The starting design is a 118-residue nanobody that sits against a ricin B lectin domain-containing protein from Blattodea, meeting it through CDR2 and CDR3.

Target sequence: MTFYIQSVHSGKYLDVKDNNENPGAEVIIYDFHGGKNQQWKYKDGMIISKLNGLALDIQGGSENGKIILWDKHGGDNQKWHFDEDFTIRSGLGFVLDVEKSATDNNSGLLAFSKHGKDNQKFRIVPADD

Starting design: ELQLVESGGGLVQAGGSLTVSCAASGFTFEDYAMGWSRQAPGKERELVAYIIFVSYKRYEDTVKGRFTISRDNAKNTLYLQMNSLKPEDTAMYYCARGKGRGLEVDYWGQGTQVTVSG

Co-folded model of the target and the binder:
């Protein structure tokens, strides 16, 4: 199933910045447009970009690590769980976090300890066929 | 042939528990959001719970904490565990397949009756 990931805080969507197809591509929030760089699949516990087939990844595998796309390897920094509190929690225990509670387009994401504010909450939105 | 077949309904006393099941066939089950809706006599059909993947779950407020939705993608089966049942939970329970950004239901099962007495 193809889906979008929407920030509860801003209403904006996880987006691969500049349609960058390469490993290390930044993940940001951006206004909805439905392009492949906003489309994701969930397979083997990994969140995979429809743009380039790369996995959502915590750079450096640590708290405050930048959220990027990287070659699939299935490590804990590429495993994600959708919790009932709307957090998206990595295999490392950190959650997706919109940096500085930003609402602007092109704002980045990082991995952070859970605190329960809306910049750590996301909706899964199924894509149209 | 696409089919959703509910089972497990019945008569239960208030405070009791019941599990309803939905056997799905004719489509790639794991690719769809799945849900339960219910319709009480004289009322509109209302969403009770839905599930995306095995872990993204949403519940209507009046059932939260009492009902648990789950799915077994290997068995193509959707479940609703209902605990602490109340007479207000009496309804026909429908398995639903959701589609698109609005989670519109594009296919319904025939339903299974749950009746809570007392």
């Amino acid at each position: 199933m193809t889906f979008y990931i929407q920030s509860v805080h801003s209403g904006k969507y996880l987006d691969v910045k500049d349609n960058n197809e390469n490993p290390g591509a930044e993940v940001i929030i951006y206004d909805f447009h439905g392009g492949k760089n906003q489309q994701w699949k969930y397979k083997d516990g990994m969140i995979i970009s429809k743009l380039n087939g790369l996995a959502l990844d915590i750079q450096g595998g640590s708290e405050n690590g930048k959220i990027i796309l990287w070659d699939k390897h299935g490590g804990d920094n590429q495993k994600w769980h959708f919790d009932e509190d709307f957090t998206i929690r990595s295999g490392l225990g950190f959650v997706l976090d919109v940096e500085k509670s930003a609402t602007d387009n092109n704002s980045g994401l990082l991995a952070f300890s859970k605190h329960g504010k809306d910049n750590q909450k996301f909706r899964i939105v199924p894509a149209d066929d | 042939e696409l089919q959703l077949v509910e089972s497990g309904g019945g008569l239960v006393q208030a405070g009791g528990s019941l599990t309803v099941s939905c056997a799905a066939s004719g489509f790639t089950f794991e690719d769809y959001a799945m849900g339960w809706s219910r319709q009480a006599p004289g009322k509109e059909r209302e969403l009770v719970a839905y599930i995306i993947f095995v872990s993204y779950k949403r519940y209507e407020d009046t059932v939260k904490g009492r009902f648990t939705i789950s799915r077994d993608n290997a068995k193509n089966t959707l479940y609703l565990q209902m605990n602490s049942l109340k007479p207000e939970d009496t309804a026909m329970y429908y398995c639903a397949r959701g589609k698109g950004r609005g989670l519109e239901v594009d296919y319904w099962g025939q339903g299974t009756q749950v009746t809570v007495s007392g």

Numbering is sequential along each chain and follows no antibody scheme. In CDR2, binder I52 rests against target M1, I124 and P126, while binder F53 lies in a hydrophobic patch formed by target M1, F3, Y42, F82 and I124. Binder Y56 covers target F82, F86 and I124, and binder R58 also leans on F86. In CDR3, binder K99 forms a salt bridge with target D129, and binder L103 meets target P126. Binder R101 stretches across target Y4, F32 and V125, with its backbone hydrogen-bonded to that of P126.

All structures and outcomes here are computed predictions, and none has been checked by experiment. Each step changes the reference, the best design so far, and is compared with it.

## Step 1: Positions 52 and 99

The predicted outcome of I52->V + K99->N is a large loss of binding. Valine is a carbon short of the isoleucine that touches target M1, I124 and P126, and neutral asparagine cannot keep the salt bridge to target D129. The variant has no reliable pose, and either change could be responsible. The starting design remains the reference.

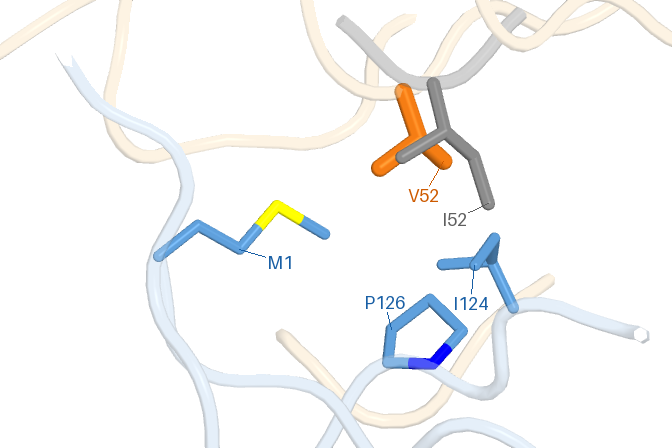
I52->V beside target M1, I124 and P126, with the old side chain in gray, the new one in orange and target residues in blue. These views use one predicted model apiece and draw its polar contacts as dashes; some don't hold up in repeat predictions, and the text doesn't count them.

## Step 2: Positions 53 and 57

If F53->I + K57->A is engineered into this binder, the target is expected to find it a tighter partner. Isoleucine keeps the contacts with target M1, F3, Y42 and F82 but gives up I124, while alanine drops the lysine's faint contact with target E84. Elsewhere, binder R58 gains a hydrogen bond to the backbone of target D83, and binder R101 trades its backbone bond with target P126 for contact with target Y13. The smaller side chains may let both loops settle differently. Both changes are carried forward.

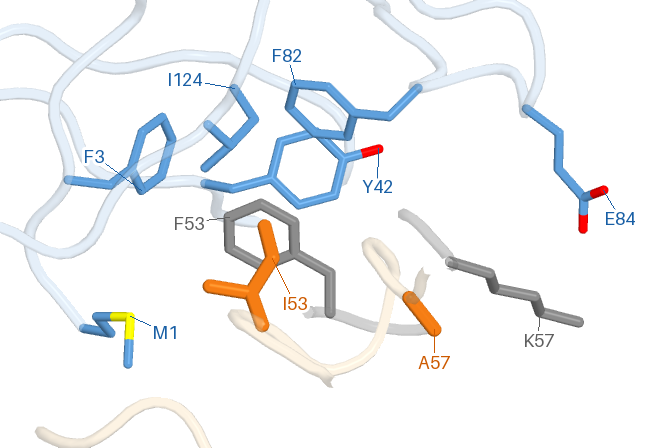
F53->I + K57->A with target M1, F3, Y42, F82, E84 and I124.

## Step 3: Position 53

Against the target, I53->F makes for a worse predicted binder. The restored ring reaches target I124 again, and binder R101 regains its bond to target P126 while leaving Y13. Because A57 stays in place, this reversal isolates a preference for isoleucine over phenylalanine, even though the ring touches more of the patch. The reference keeps I53.

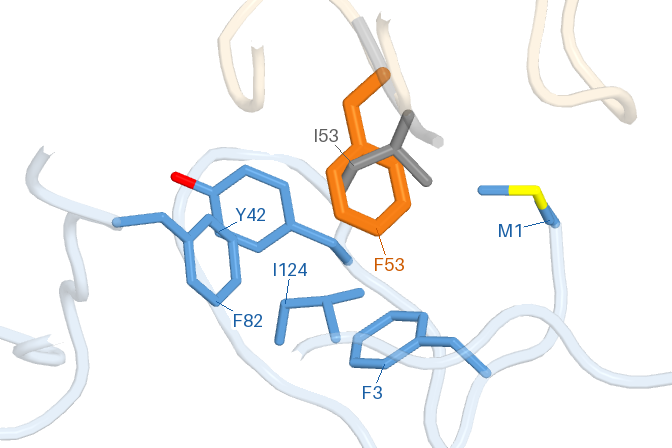
I53->F among target M1, F3, Y42, F82 and I124.

## Step 4: Positions 55 and 56

The computed outcome of S55->L + Y56->F is a steep drop in binding. In the reference, binder S55 grazes target Y42 and F82, while binder Y56 lies against target F82 and I124 and hydrogen-bonds to the I124 backbone. Leucine may crowd the patch, and phenylalanine lacks the hydroxyl for that bond. The variant cannot be placed with confidence, and neither change is kept.

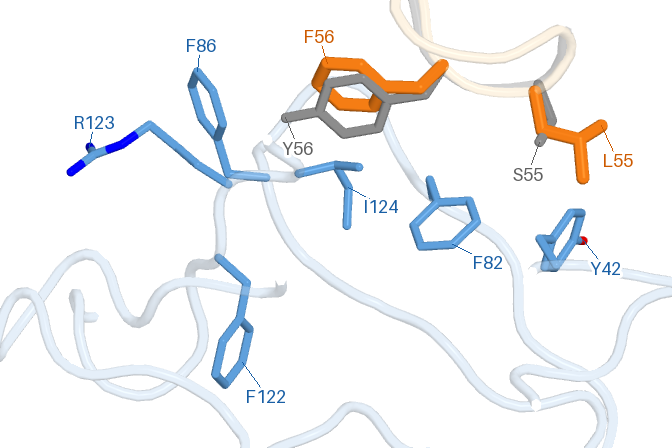
S55->L + Y56->F laid onto the reference pose, near target Y42, F82, F86 and I124.

## Step 5: Position 56

With Y56->F alone, the target is predicted to find the binder a far looser partner. The ring that meets target F82 and I124 survives, yet no dependable pose emerges. Since only the hydroxyl is removed, its bond to the target I124 backbone is probably an important anchor. Such a directional bond can fix a loop's position on an otherwise greasy surface. Y56 stays.

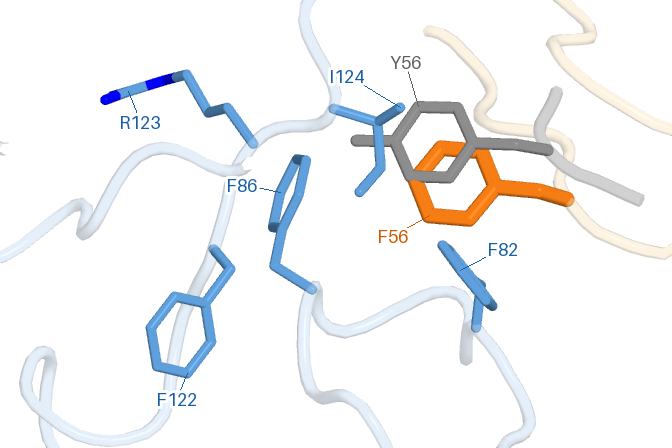
Y56->F with target F82, F86, F122, R123 and I124.

## Step 6: Position 59

Y59->R makes for a much worse binder in the prediction. Binder Y59 has no lasting contact with the target and the variant has no clear pose, so contacts do not explain the result. The tyrosine may support the nanobody's own structure next to CDR2, and it is retained.

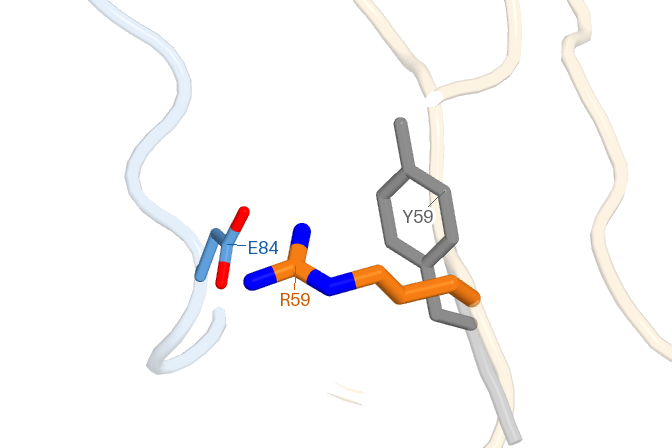
Y59->R laid onto the reference pose, with target E84.

## Step 7: Positions 32 and 103

The modelled outcome of Y32->F + L103->D is a large loss of binding. Binder Y32 only brushes target M1, whereas binder L103 rests on target P126. A charged aspartate is a poor match for proline's nonpolar ring, though the lost tyrosine hydroxyl could also matter. No convincing complex forms, and the reference stands.

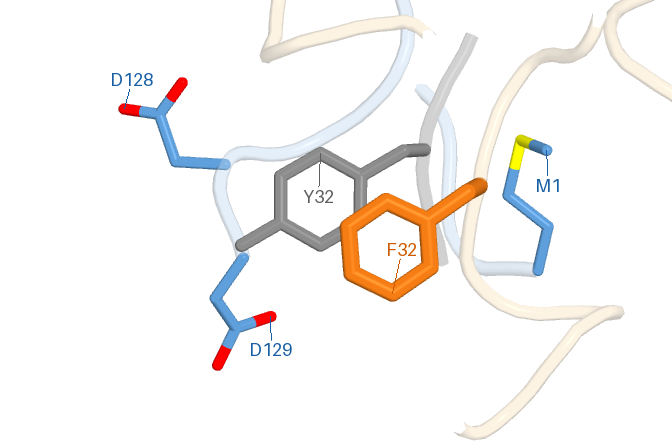
Y32->F with target M1, D128 and D129.

## Step 8: Positions 99 and 101

If K99->Y + R101->I is built in, the target is expected to find a much looser partner. Binder K99 no longer holds a steady contact in this reference, but binder R101 lies along target Y4, Y13, F32 and V125 and hydrogen-bonds to Y13. Arginine's long chain and flat, charged tip suit aromatic surroundings, and isoleucine offers neither that reach nor the bond. This is the likelier cause, although the changes are not separated and the variant's pose is uncertain. Both are dropped.

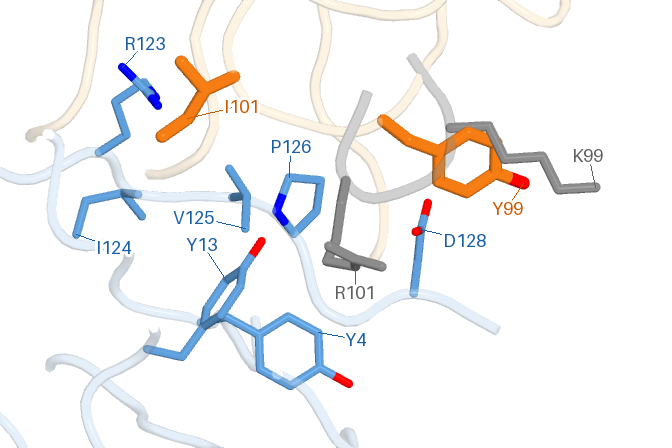
K99->Y + R101->I laid onto the reference pose, near target Y4, Y13, V125 and D128.

## Step 9: Positions 31 and 100

Against the target, D31->M + G100->Y makes for a far worse predicted binder. Both original contacts are light: binder D31 with target M1, and binder G100 with target P126 and D128. Glycine allows close approaches and tight turns that a tyrosine may block, while methionine removes a charge from CDR1. Without a trustworthy pose the cause stays open, and the reference is unchanged.

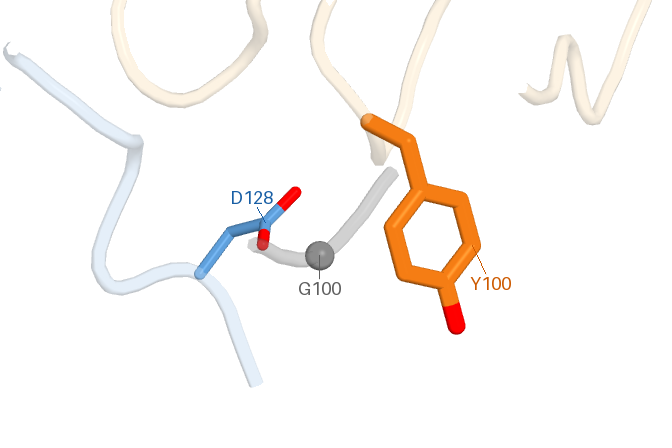
G100->Y laid onto the reference pose, beside target D128.

## Step 10: Positions 52 and 55

The outcome computed for I52->F + S55->A is a severe loss of binding. Binder I52 fits against target M1 and I124, where a rigid ring may be too bulky. Alanine also removes the serine hydroxyl at the edge of target Y42 and F82. The variant finds no well-defined position, and the pair is discarded.

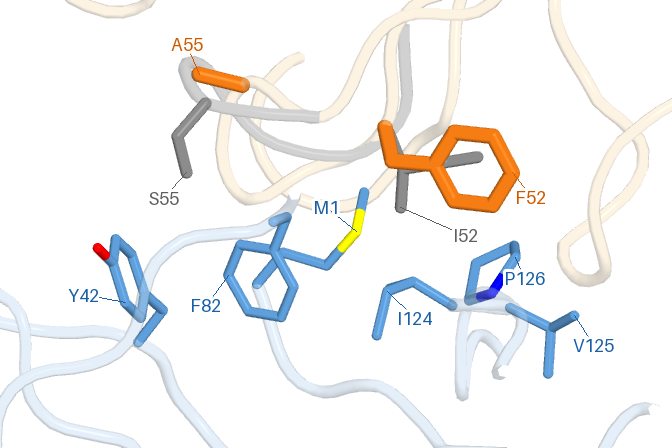
I52->F + S55->A laid onto the reference pose, near target M1, Y42, F82 and I124.

## Step 11: Positions 53 and 55

Given I53->Y + S55->W, the target is predicted to find the binder a far looser partner. Binder I53 occupies the patch of target M1, F3, Y42 and F82, with the small S55 at its rim. Two large aromatic side chains plausibly overfill this space, though there is no reliable pose to show it. Neither is adopted.

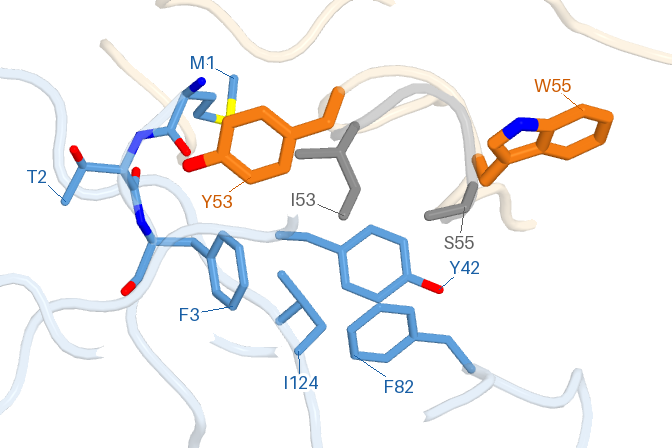
I53->Y + S55->W laid onto the reference pose, near target M1, F3, Y42 and F82.

## Step 12: Position 53

I53->L makes for a worse binder as modelled. Leucine touches the same target residues, M1, F3, Y42 and F82. However, binder R58 loses its bond to the target D83 backbone, and binder R101 leaves target Y13 and resumes its backbone bond with P126, as it does with phenylalanine at 53. Leucine and isoleucine are the same size, so the position of the branch seems to affect how the whole binder sits. I53 is kept.

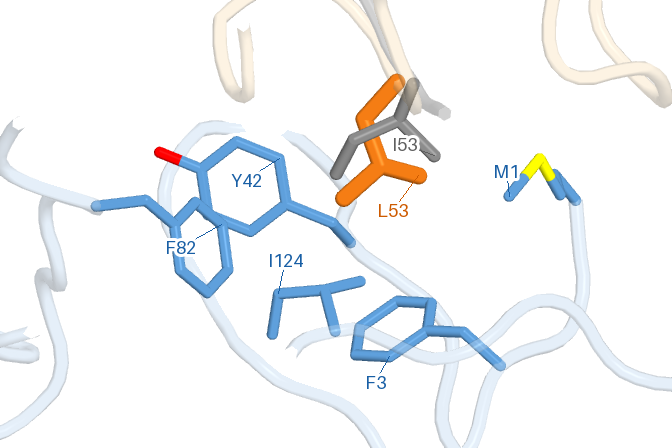
I53->L among target M1, F3, Y42, F82 and I124.

## Step 13: Positions 54 and 102

The predicted outcome of V54->P + G102->N is a gain in binding. Neither position makes a persistent contact with the target before or after, so contacts offer no explanation. Adding proline and replacing glycine both restrict the backbone, which might hold the loops nearer their bound shapes. The pair enters the reference, with the share of each unknown.

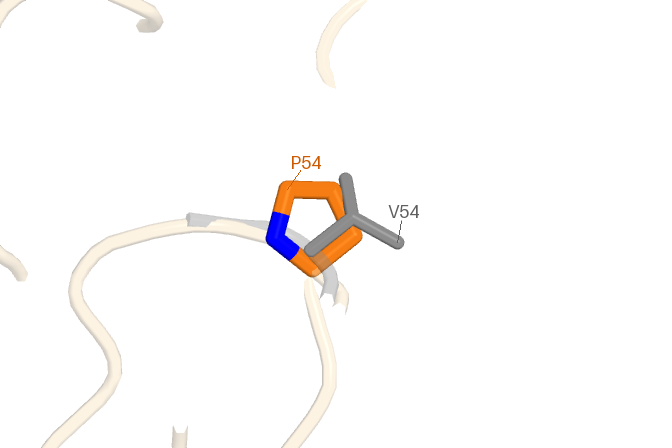
V54->P, with no target residue close enough to be drawn.

## Step 14: Positions 31 and 53

If D31->M + I53->Y is introduced, the target is expected to find a much looser partner. Methionine replaces an aspartate that skims target M1, and tyrosine brings a ring and a polar hydroxyl to the patch of target M1, F3, Y42 and F82. No clear pose results. Each change has appeared in another losing pair, but neither has been tried alone. The reference holds.

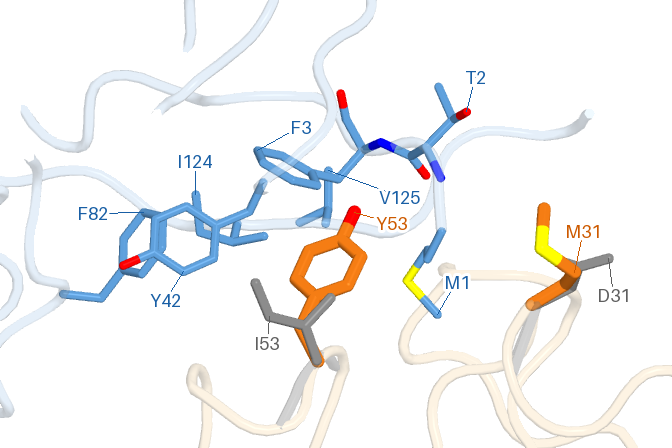
D31->M + I53->Y laid onto the reference pose, near target M1, F3, Y42 and F82.

## Step 15: Positions 53 and 54

Against the target, I53->F + P54->V makes for a far worse computed binder. As in step 3, the ring adds contact with target I124, while binder R101 gives up target Y13 and regains the bond to P126. Binder position 54 still stays clear of the target. The drop is larger than for I53->F alone, hinting that proline contributes, although the two steps have different references. I53 and P54 remain.

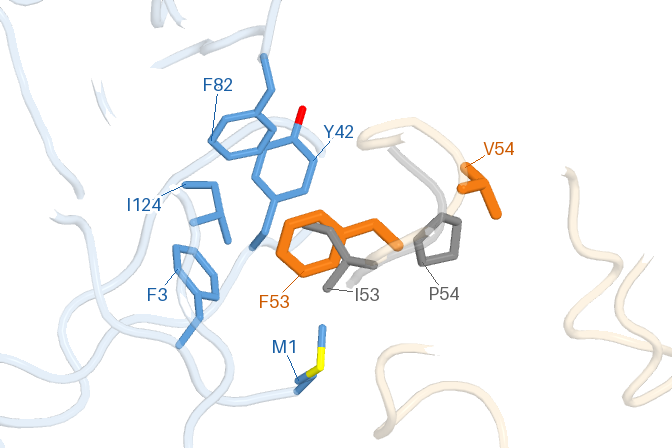
I53->F + P54->V with target M1, F3, Y42, F82 and I124.

## Step 16: Position 98

The modelled outcome of G98->P is a gain in binding. Glycine has no regular contact with the target, and proline only just reaches target P126. So light a touch seems unlikely to be the whole reason, and proline may also stiffen the base of CDR3 in a useful shape. P98 joins the reference.

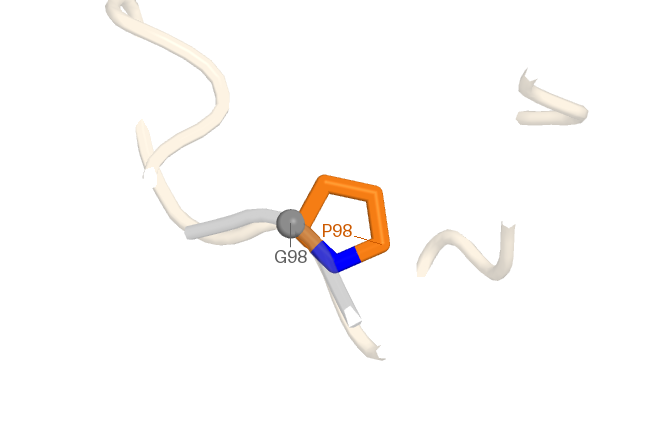
G98->P, with no target residue near enough to be shown.

## Step 17: Position 31

With D31->S, the target is predicted to find the binder a looser partner. Aspartate and serine both graze target M1, so the contacts leave the difference unexplained. The negative charge may help through longer-range attraction or by shaping CDR1. The reference keeps D31.

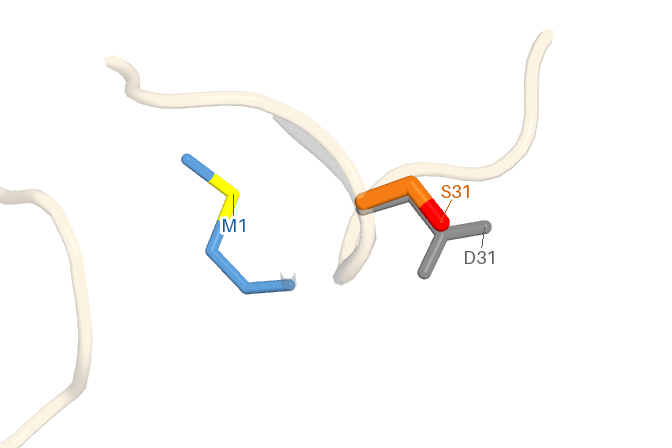
D31->S beside target M1.

## Step 18: Positions 56 and 100

Y56->G + G100->V makes for a much worse predicted binder. Glycine at 56 removes both the ring against target F82 and I124 and the bond to the I124 backbone. In this reference, the backbone of binder G100 hydrogen-bonds to target D128, an arrangement that branched valine may distort. The variant has no dependable pose, and step 5 suggests that losing Y56 could suffice. Neither change is kept.

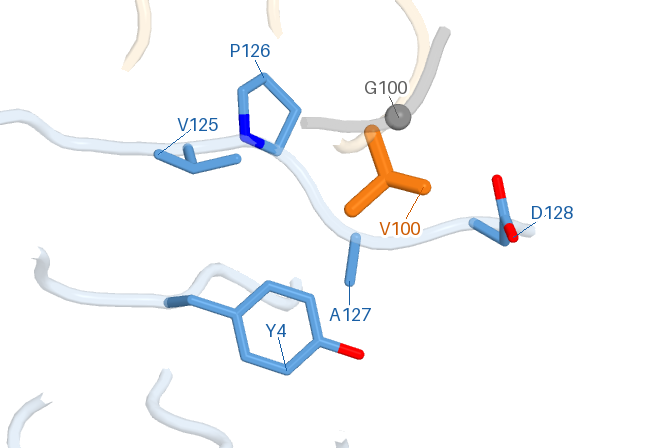
G100->V with target Y4, V125, P126, A127 and D128.

## What the target wants

The best design overall is the reference from step 16. It carries F53->I + V54->P + K57->A + G98->P + G102->N and is predicted to bind far better than the starting design, with a confidently modelled interface.

Final design: ELQLVESGGGLVQAGGSLTVSCAASGFTFEDYAMGWSRQAPGKERELVAYIIIPSYARYEDTVKGRFTISRDNAKNTLYLQMNSLKPEDTAMYYCARPKGRNLEVDYWGQGTQVTVSG

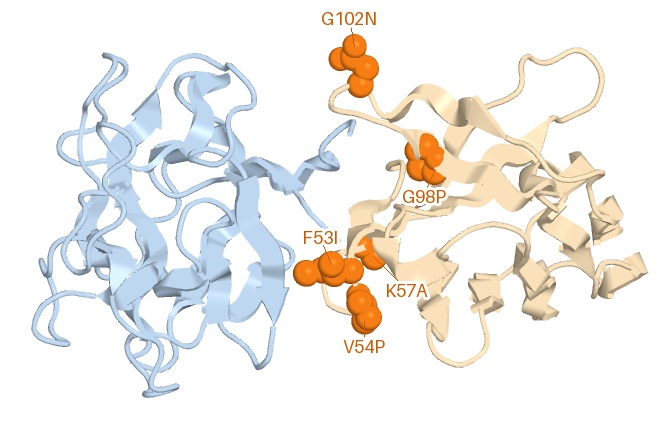
The whole final complex, with the target in pale blue, the binder in pale orange and the side chains that differ from the start as orange spheres.

In CDR2, the predictions favor compact, branched hydrophobic side chains: binder I52 against target M1, I124 and P126, and binder I53 against target M1, Y42 and F82. At 53, isoleucine is preferred to both leucine and phenylalanine. Binder position 56 calls for tyrosine, with its ring on target F82 and I124 and its hydroxyl available to the I124 backbone. Binder R58 borders this region at target F86.

In CDR3, the favored design has binder R101 across target Y4, Y13, F32 and V125, hydrogen-bonded to Y13. It also keeps a glycine at 100, whose backbone bonds to target D128, and a nonpolar L103 on target P126. The evidence for these positions, as for 52, comes from contacts and paired changes.

Around the main contacts, the predictions favor proline at binder position 98, P54 together with N102, and retention of D31 and Y59. They argue against removing the Y56 hydroxyl or putting a ring at 53. Less directly, they also discourage added bulk at 52, 55 or 100, a short hydrophobic side chain at 101, and a negative charge at 103.